# Tracing side-chain changes in a minibinder against a TerB family protein

The target was a tellurite resistance TerB family protein.

Target sequence: MKAISHHTALIYTMVIVSAADGSMSEKELKIIGELTKVLPSFQGFDHSRLLAVCQECAQILQEPDGADAVMGLIDEGLPDVLHETAYWVALEVALADRRIALEEVRMLDALRRRLEIDKLTAAAIERGARAKYQVA

Starting binder sequence: QTLEELKKELKELYKEAHKKMRKKMKKFFEKEGDDDDDDDFDDDDDDFDDYDLDDDDDLNAILQMTPIFYPDFGEEFKEIIEKLKKALQ

In silico complex, binder last:
Amino acid sequence: MKAISHHTALIYTMVIVSAADGSMSEKELKIIGELTKVLPSFQGFDHSRLLAVCQECAQILQEPDGADAVMGLIDEGLPDVLHETAYWVALEVALADRRIALEEVRMLDALRRRLEIDKLTAAAIERGARAKYQVA
Amino acid sequence: QTLEELKKELKELYKEAHKKMRKKMKKFFEKEGDDDDDDDFDDDDDDFDDYDLDDDDDLNAILQMTPIFYPDFGEEFKEIIEKLKKALQ
Repeated sequence: MKAISHHTALIYTMVIVSAADGSMSEKELKIIGELTKVLPSFQGFDHSRLLAVCQECAQILQEPDGADAVMGLIDEGLPDVLHETAYWVALEVALADRRIALEEVRMLDALRRRLEIDKLTAAAIERGARAKYQVA
Repeated sequence: QTLEELKKELKELYKEAHKKMRKKMKKFFEKEGDDDDDDDFDDDDDDFDDYDLDDDDDLNAILQMTPIFYPDFGEEFKEIIEKLKKALQ
């Protein structure tokens, strides 16, 4: 079976975190789209495929053990250098409403463990992501 | 079928799709080694009750997102959406 692209793996990462409570909002989909337009890791991504890639992920998630399958595809599709990038985009989606649901915290922890990101590095990434949303 | 009956049917289908996906996520989290207890994501309708189907923005959001995120229910959602469009003519 062919490994997915790193673009698809990053989108799957964002989708599975947003789906952790069983739904994905229109606002979360909009944020995913915005990230694909601004992050250097998405250079060359065909933006017309965004909805199809999200649907592909949702289809997998609805299968037995679908979340395990998505995690496996993410791991296979990401070169090691993008593991921290994946954690970053997951946090961007989780923090977009300035609230993190318990289910999103659990999914972030599962992602951290699967991508072998140590806790200090994960905390640094979280701190940086939160700094973006600080207001005075 | 009346507009109110169709909105109720849509709400019930969305609850079913959401509950099924939420159960799959709970199963995933149990496997991830939560060794304290299986804390229940209790009550199958809490989050959905925040949607007001008489609000056009909430209705539009549900109609837009359900085919994307719940593809196993796509034909059922499509049927209700078509009936809603006809009832609104």

All structures and binding outcomes were predicted from modelled interfaces, not measured.

## Variant 1: Pro71→Ile

The binder's Pro71, at the start of helix 4, rested against target Ala58, Gln59 and Gln62. With isoleucine there, the binder was predicted to bind far less strongly than the reference (the best design so far, here the starting one).

No reliable bound arrangement emerged. Proline's compact ring suits the start of a helix, and a branched side chain may have upset both local shape and fit. The change was dropped.

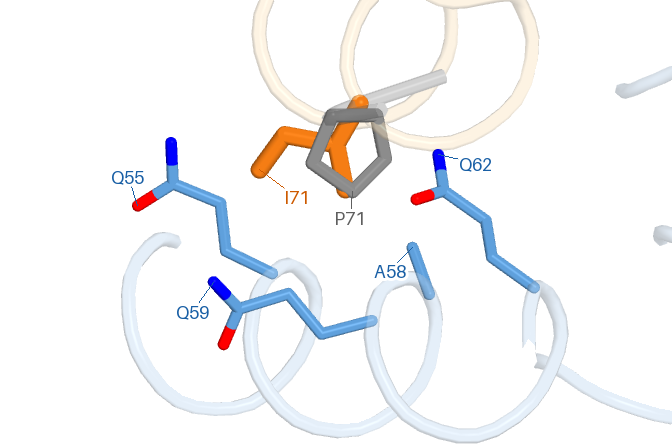
Pro71→Ile, with the old side chain in gray, the new one in orange, and target Gln55, Ala58, Gln59 and Gln62 in blue. These views use one predicted model apiece and draw its polar contacts as dashes; the text goes by what most predictions agree on, which may be fewer bonds.

## Variant 2: Asp34→Tyr

Asp34, in a binder loop, formed a salt bridge with target Arg106. Due to the change to tyrosine, the predicted interaction was reinforced.

Tyr34 lay against target Arg106 and Asp109 and hydrogen-bonded to Asp109 and Arg113, while the binder's Asp36 took over the salt bridge. Tyrosine probably helped by adding a broad ring and a polar tip without sacrificing the charge pairing. This variant became the reference.

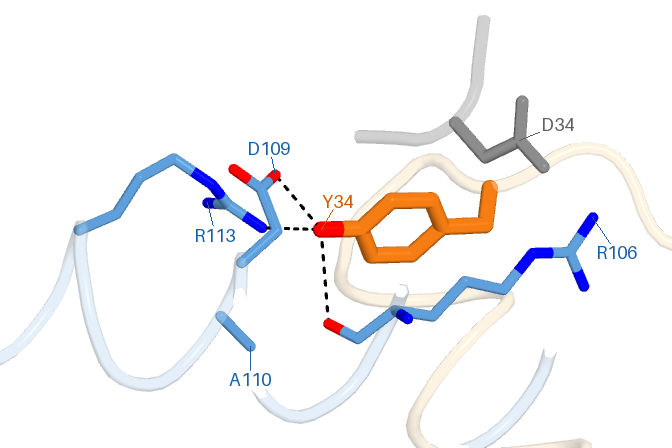
Asp34→Tyr beside target Arg106, Asp109, Ala110 and Arg113.

## Variant 3: Phe69→Met + Phe73→Thr

Phe69, in binder helix 3, touched target Ala19, Gly22, Ser23 and Met24, and its backbone hydrogen-bonded to Gln62. Phe73, in helix 4, had no lasting target contact. The pair registered as a predicted affinity gain.

Met69 kept only the contact with Ala19, but binder Arg22 now met target Asp21, and binder Asp72 gained a hydrogen bond to target Gln62. Flexible methionine may have let its neighbours settle, although neither change was tested alone. Both were carried forward.

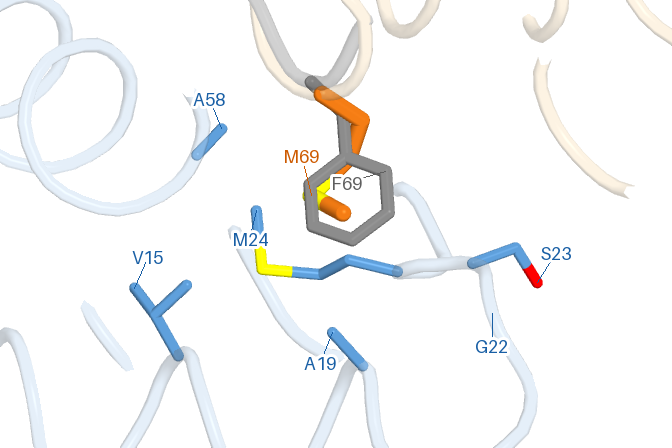
Phe69→Met among target Val15, Ala19, Gly22, Ser23, Met24 and Ala58.

## Variant 4: Pro67→Ile

Pro67, in binder helix 3, hydrogen-bonded through its backbone to target Gln55. The isoleucine variant was computed to be probably tighter than the reference.

That backbone bond persisted. Binder Ile68 gained contact with target Cys54, and binder Met69 with target Ser23. Meanwhile, binder Met65 left target Ser25, and Asp72 lost its recently acquired hydrogen bond. The benefit may have come from a shift in the helix once proline was removed. This variant became the reference.

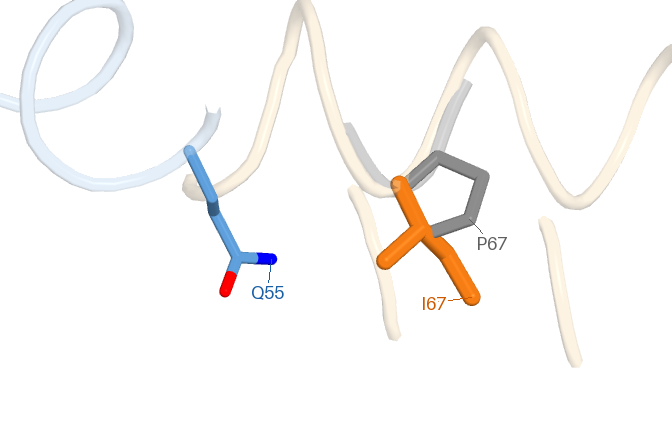
Pro67→Ile next to target Gln55.

## Variant 5: Met65→Pro

Met65, in binder helix 3, nestled against target Met24, Glu26 and Leu29. The binder bearing proline there underperformed the reference in predicted binding.

Pro65 kept those partners and added Ser25, and nearby packing grew. However, the backbone hydrogen bonds from binder Ile67 and Asp72 to target Gln55 and Gln62 disappeared. Proline plausibly distorted the helix at a cost the extra packing could not repay. Methionine stayed.

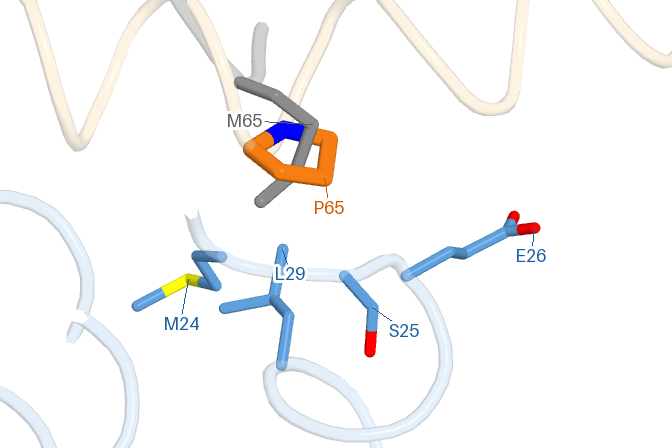
Met65→Pro against target Met24, Ser25, Glu26 and Leu29.

## Variant 6: Arg22→Tyr + Ile68→Ala

Arg22, in binder helix 1, formed a salt bridge with target Glu103, while Ile68, in helix 3, touched target Cys54. The bottom line was much poorer predicted binding.

The complex could not be modelled with confidence. Losing a charge pair and hydrophobic bulk together may have been too much, but this variant could not apportion the blame. Neither change was kept.

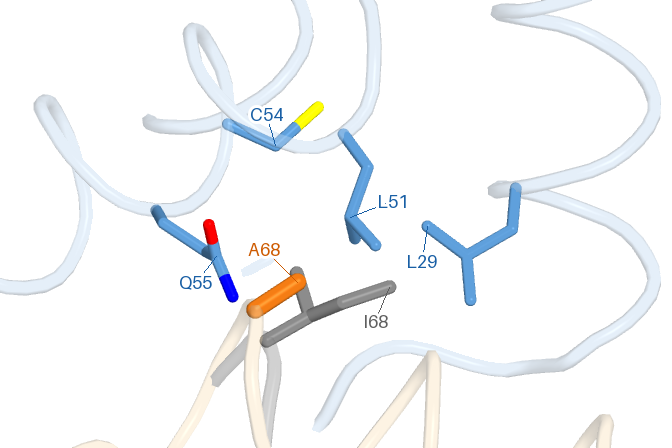
Ile68→Ala near target Leu29, Leu51, Cys54 and Gln55.

## Variant 7: Tyr34→Phe + Ile68→Ala

The binder's Tyr34 lay on target Arg106 and Asp109 and hydrogen-bonded to Asp109 and Arg113; its Ile68 met target Cys54. With both changed, the binder was expected to bind far less strongly.

Phe34 preserved the packing but, lacking a hydroxyl, lost the hydrogen bonds. Ala68 only grazed target Leu51, Cys54, Gln55 and Ala58. Binder Ile67 reached target Leu51, but binder Met65 and Met69 lost target Leu29 and Ser23, respectively. Either change could have contributed, and both were discarded.

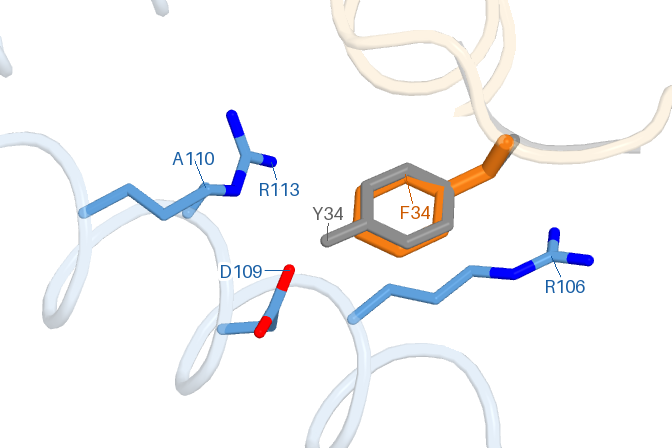
Tyr34→Phe beside target Arg106, Asp109, Ala110 and Arg113.

## Variant 8: Asp35→Glu + Asp44→Asn

Neither Asp35, in a binder loop, nor Asp44, in helix 2, touched the target consistently. The changes left the predicted interaction essentially undisturbed.

The longer Glu35 just brushed target Arg106, and Asn44 found no steady partner. These conservative changes probably lay too far out to matter, and the reference stood.

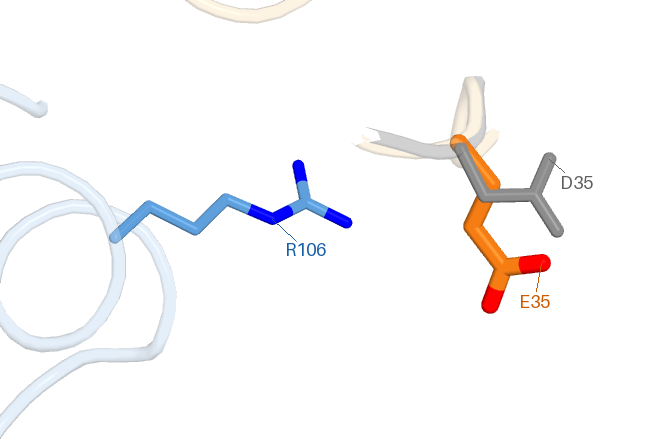
Asp35→Glu near target Arg106.

## Variant 9: Arg22→Tyr

The binder's Arg22, paired with target Glu103, was now replaced alone. The prediction suggested little effect on affinity.

Tyr22 traded the salt bridge for packing against target Asp21. Binder Glu32 lost touch with target Ala110, as did binder Met69 with target Met24. The bridge seemed dispensable here, perhaps because the new packing compensated. The change was not adopted.

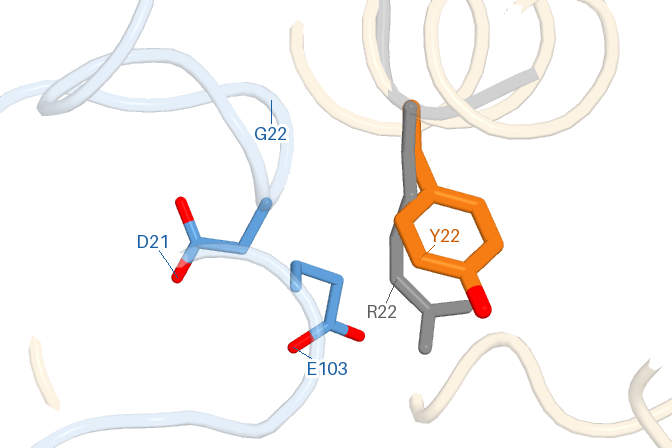
Arg22→Tyr with target Asp21, Gly22 and Glu103.

## Variant 10: Tyr34→Trp + Pro71→Leu

Binder Tyr34 engaged target Arg106, Asp109 and Arg113, while binder Pro71 sat against target Gln55, Ala58, Gln59 and Gln62. The binder bearing both changes fell far short of the reference in the predictions.

It had no trustworthy placement on the target. The result echoed Pro71→Ile, casting suspicion on the loss of proline, though bulky tryptophan may also have fitted badly. Both changes were dropped.

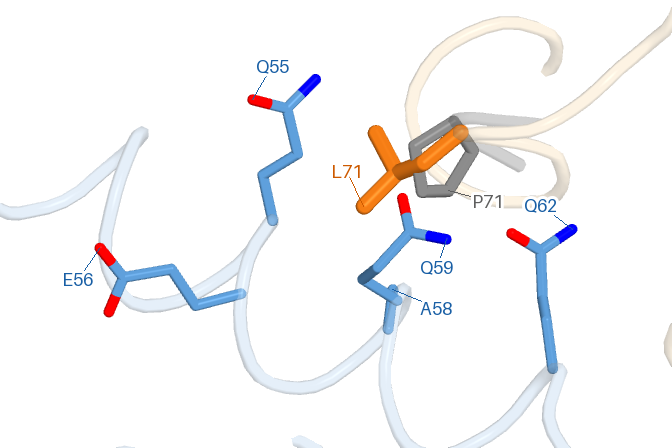
Pro71→Leu, with the variant overlaid on the earlier design's pose, near target Gln55, Glu56, Ala58, Gln59 and Gln62.

## Variant 11: Phe28→Ile + Tyr51→Asn

Phe28, in binder helix 1, contacted target Ala67, Asp68, Met71, Met107 and Ala110. Tyr51, in a binder loop, only skimmed target Glu26. The variant was flagged as probably much looser than the reference in modelled binding.

No dependable complex was obtained. Isoleucine likely could not cover the largely hydrophobic patch as the aromatic ring had, although an effect of Asn51 could not be excluded. The reference was retained.

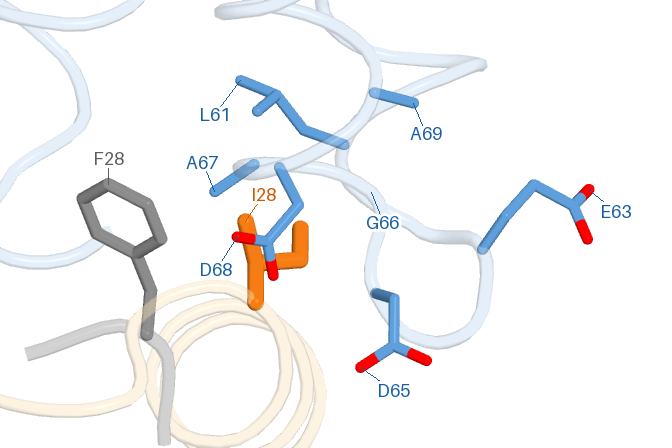
Phe28→Ile, with the variant overlaid on the earlier design's pose, near target Leu61, Asp65, Ala67 and Asp68.

## Variant 12: Glu32→Leu + Pro71→Leu

Glu32, in binder helix 1, formed a salt bridge with target Arg113 and touched Ala110, but lay near the like-charged Asp68. Binder Pro71 rested on the target helix spanning Gln55 to Gln62. The net result was far poorer predicted binding.

Again the bound arrangement was uncertain. Any relief of charge repulsion was apparently outweighed by losing the salt bridge, the proline or both. Neither change was carried forward.

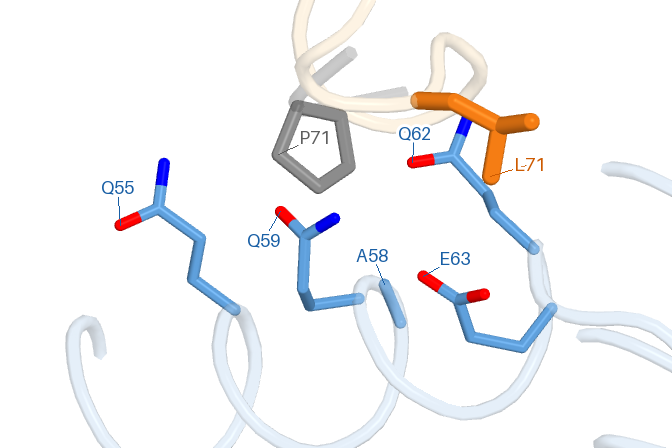
Pro71→Leu, with the variant superimposed on the earlier design's pose, beside target Gln55, Ala58, Gln59, Gln62 and Glu63.

## Variant 13: Ile68→Ala

The binder's Ile68, which touched target Cys54, was now shortened on its own. With this change, the binder was predicted to bind less strongly.

Ala68 scarcely reached target Leu51, Cys54, Gln55 and Ala58. Binder Met65 exchanged target Met24 and Leu29 for Ser25, and binder Met69 lost target Ser23, though binder Ile67 gained packing on target Gln55. Isoleucine's bulk probably helped seat helix 3, and Ile68 stayed.

The loss was smaller than in variants 6 and 7. That suggested that Tyr34's hydroxyl contributed, and that Arg22→Tyr, tolerated alone, became costly alongside Ala68.

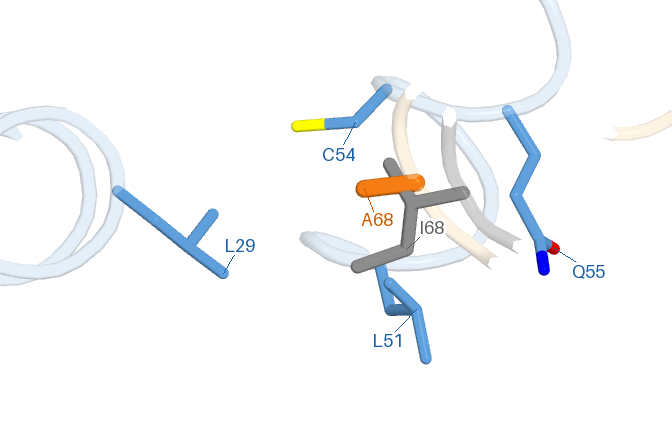
Ile68→Ala facing target Leu29, Leu51, Cys54 and Gln55.

## Variant 14: Ile68→Leu + Met69→His

In binder helix 3, Ile68 touched target Cys54, and Met69 lay against target Ala19, Ser23 and Met24. These changes severely undermined the predicted interaction.

Leu68 reached target Leu29, Leu51, Cys54 and Gln55. His69 kept target Ser23 and Met24 and hydrogen-bonded to the latter's backbone, but lost Ala19; binder His18 also lost target Ser23. The added contacts did not explain the outcome, though partly burying a polar histidine may have been costly. The pair was rejected.

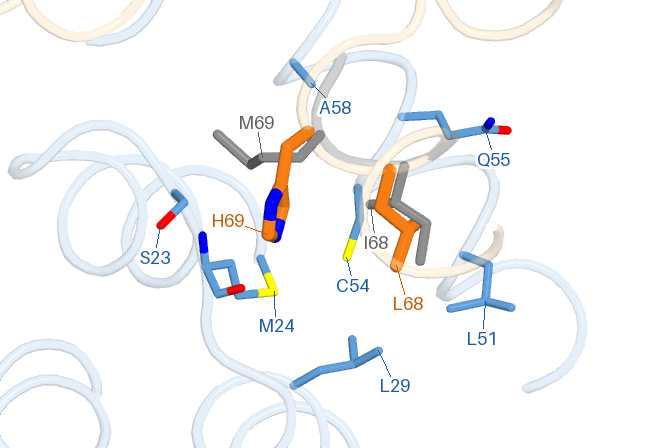
Ile68→Leu + Met69→His among target Ser23, Met24, Leu29, Leu51, Cys54, Gln55 and Ala58.

## Variant 15: Asp43→Glu

Asp43, in a binder loop, had no stable contact with the target. The change registered as roughly neutral for predicted affinity.

Glu43 had no such contact either, and keeping the same charge away from the interface presumably altered little. The reference remained.

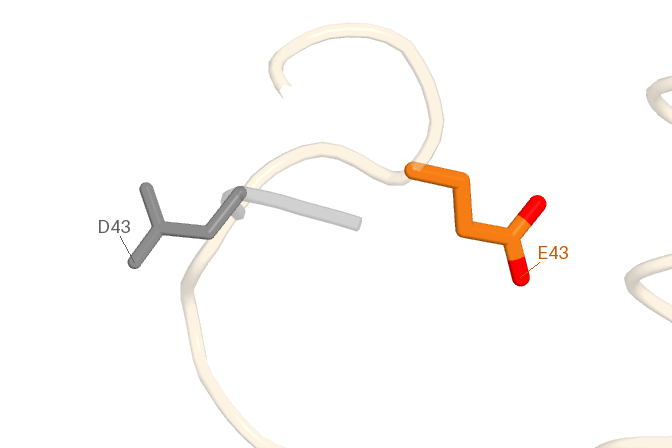
Asp43→Glu, with the old binder overlaid on the new pose and no target residue near enough to draw.

## Variant 16: Met65→Val + Ile68→Phe

Binder Met65 contacted target Met24, Glu26 and Leu29, and binder Ile68 met target Cys54. The binder bearing valine and phenylalanine was predicted to underperform the reference by a wide margin.

The shorter Val65 lost Leu29, while Phe68 touched target Leu29 and Leu51 instead of Cys54. Binder Arg22 lost its salt bridge to target Glu103, and binder Pro71 lost target Gln55. Redistributing bulk along helix 3 may have shifted the whole binder. Neither change was kept.

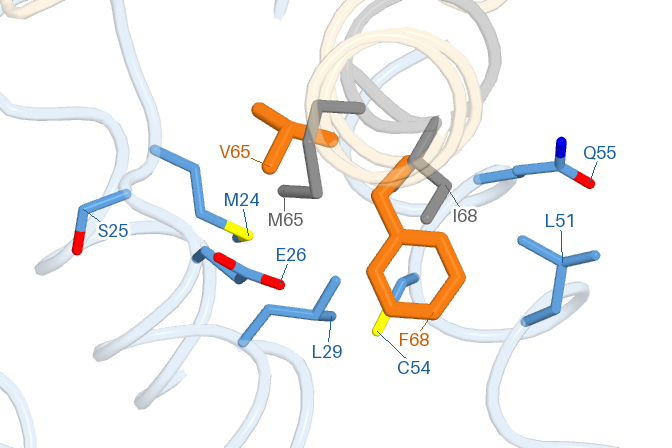
Met65→Val + Ile68→Phe near target Met24, Glu26, Leu29, Leu51, Cys54 and Gln55.

## The resulting design: Asp34→Tyr + Pro67→Ile + Phe69→Met + Phe73→Thr

Variant 4 was the best design overall. Its interface was confidently modelled, and its predicted binding was far better than that of the starting binder.

Final binder sequence: QTLEELKKELKELYKEAHKKMRKKMKKFFEKEGYDDDDDDFDDDDDDFDDYDLDDDDDLNAILQMTIIMYPDTGEEFKEIIEKLKKALQ

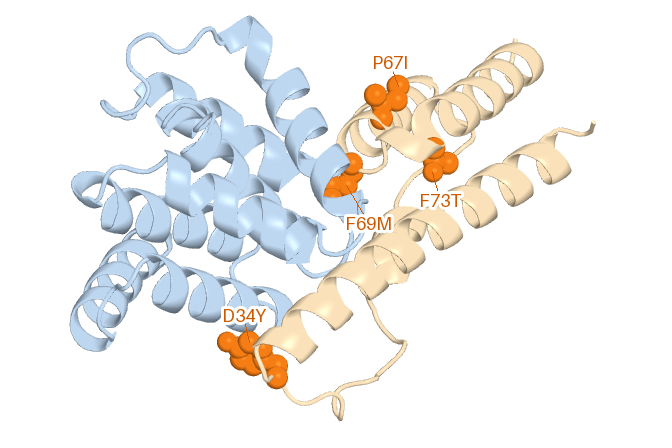
The final complex, with the target in pale blue, the binder in pale orange and the side chains that differ from the start as orange spheres.

## What this target wants from a binder

The predictions favored tyrosine at binder position 34, offering a ring and a hydroxyl to target Arg106, Asp109 and Arg113. They also favored proline at 71, against the target's Gln55 to Gln62 stretch, since every variant replacing it fared far worse. In helix 1, aromatic Phe28 on the hydrophobic patch and acidic Glu32 opposite target Arg113 appeared worth keeping, although neither was changed alone.

In binder helix 3, the predictions favored hydrophobic side chains of particular shapes: methionine at 65 reaching target Leu29, isoleucine rather than proline at 67, and isoleucine at 68 against target Cys54. Methionine at 69, beside target Ala19, was favored as a pair with Thr73.

They disfavored proline at 65, alanine at 68, and the combinations Leu68 with His69 and Val65 with Phe68. Conservative changes at the peripheral positions 35, 43 and 44 offered little, and extra contacts did not improve predicted binding reliably when established ones were lost.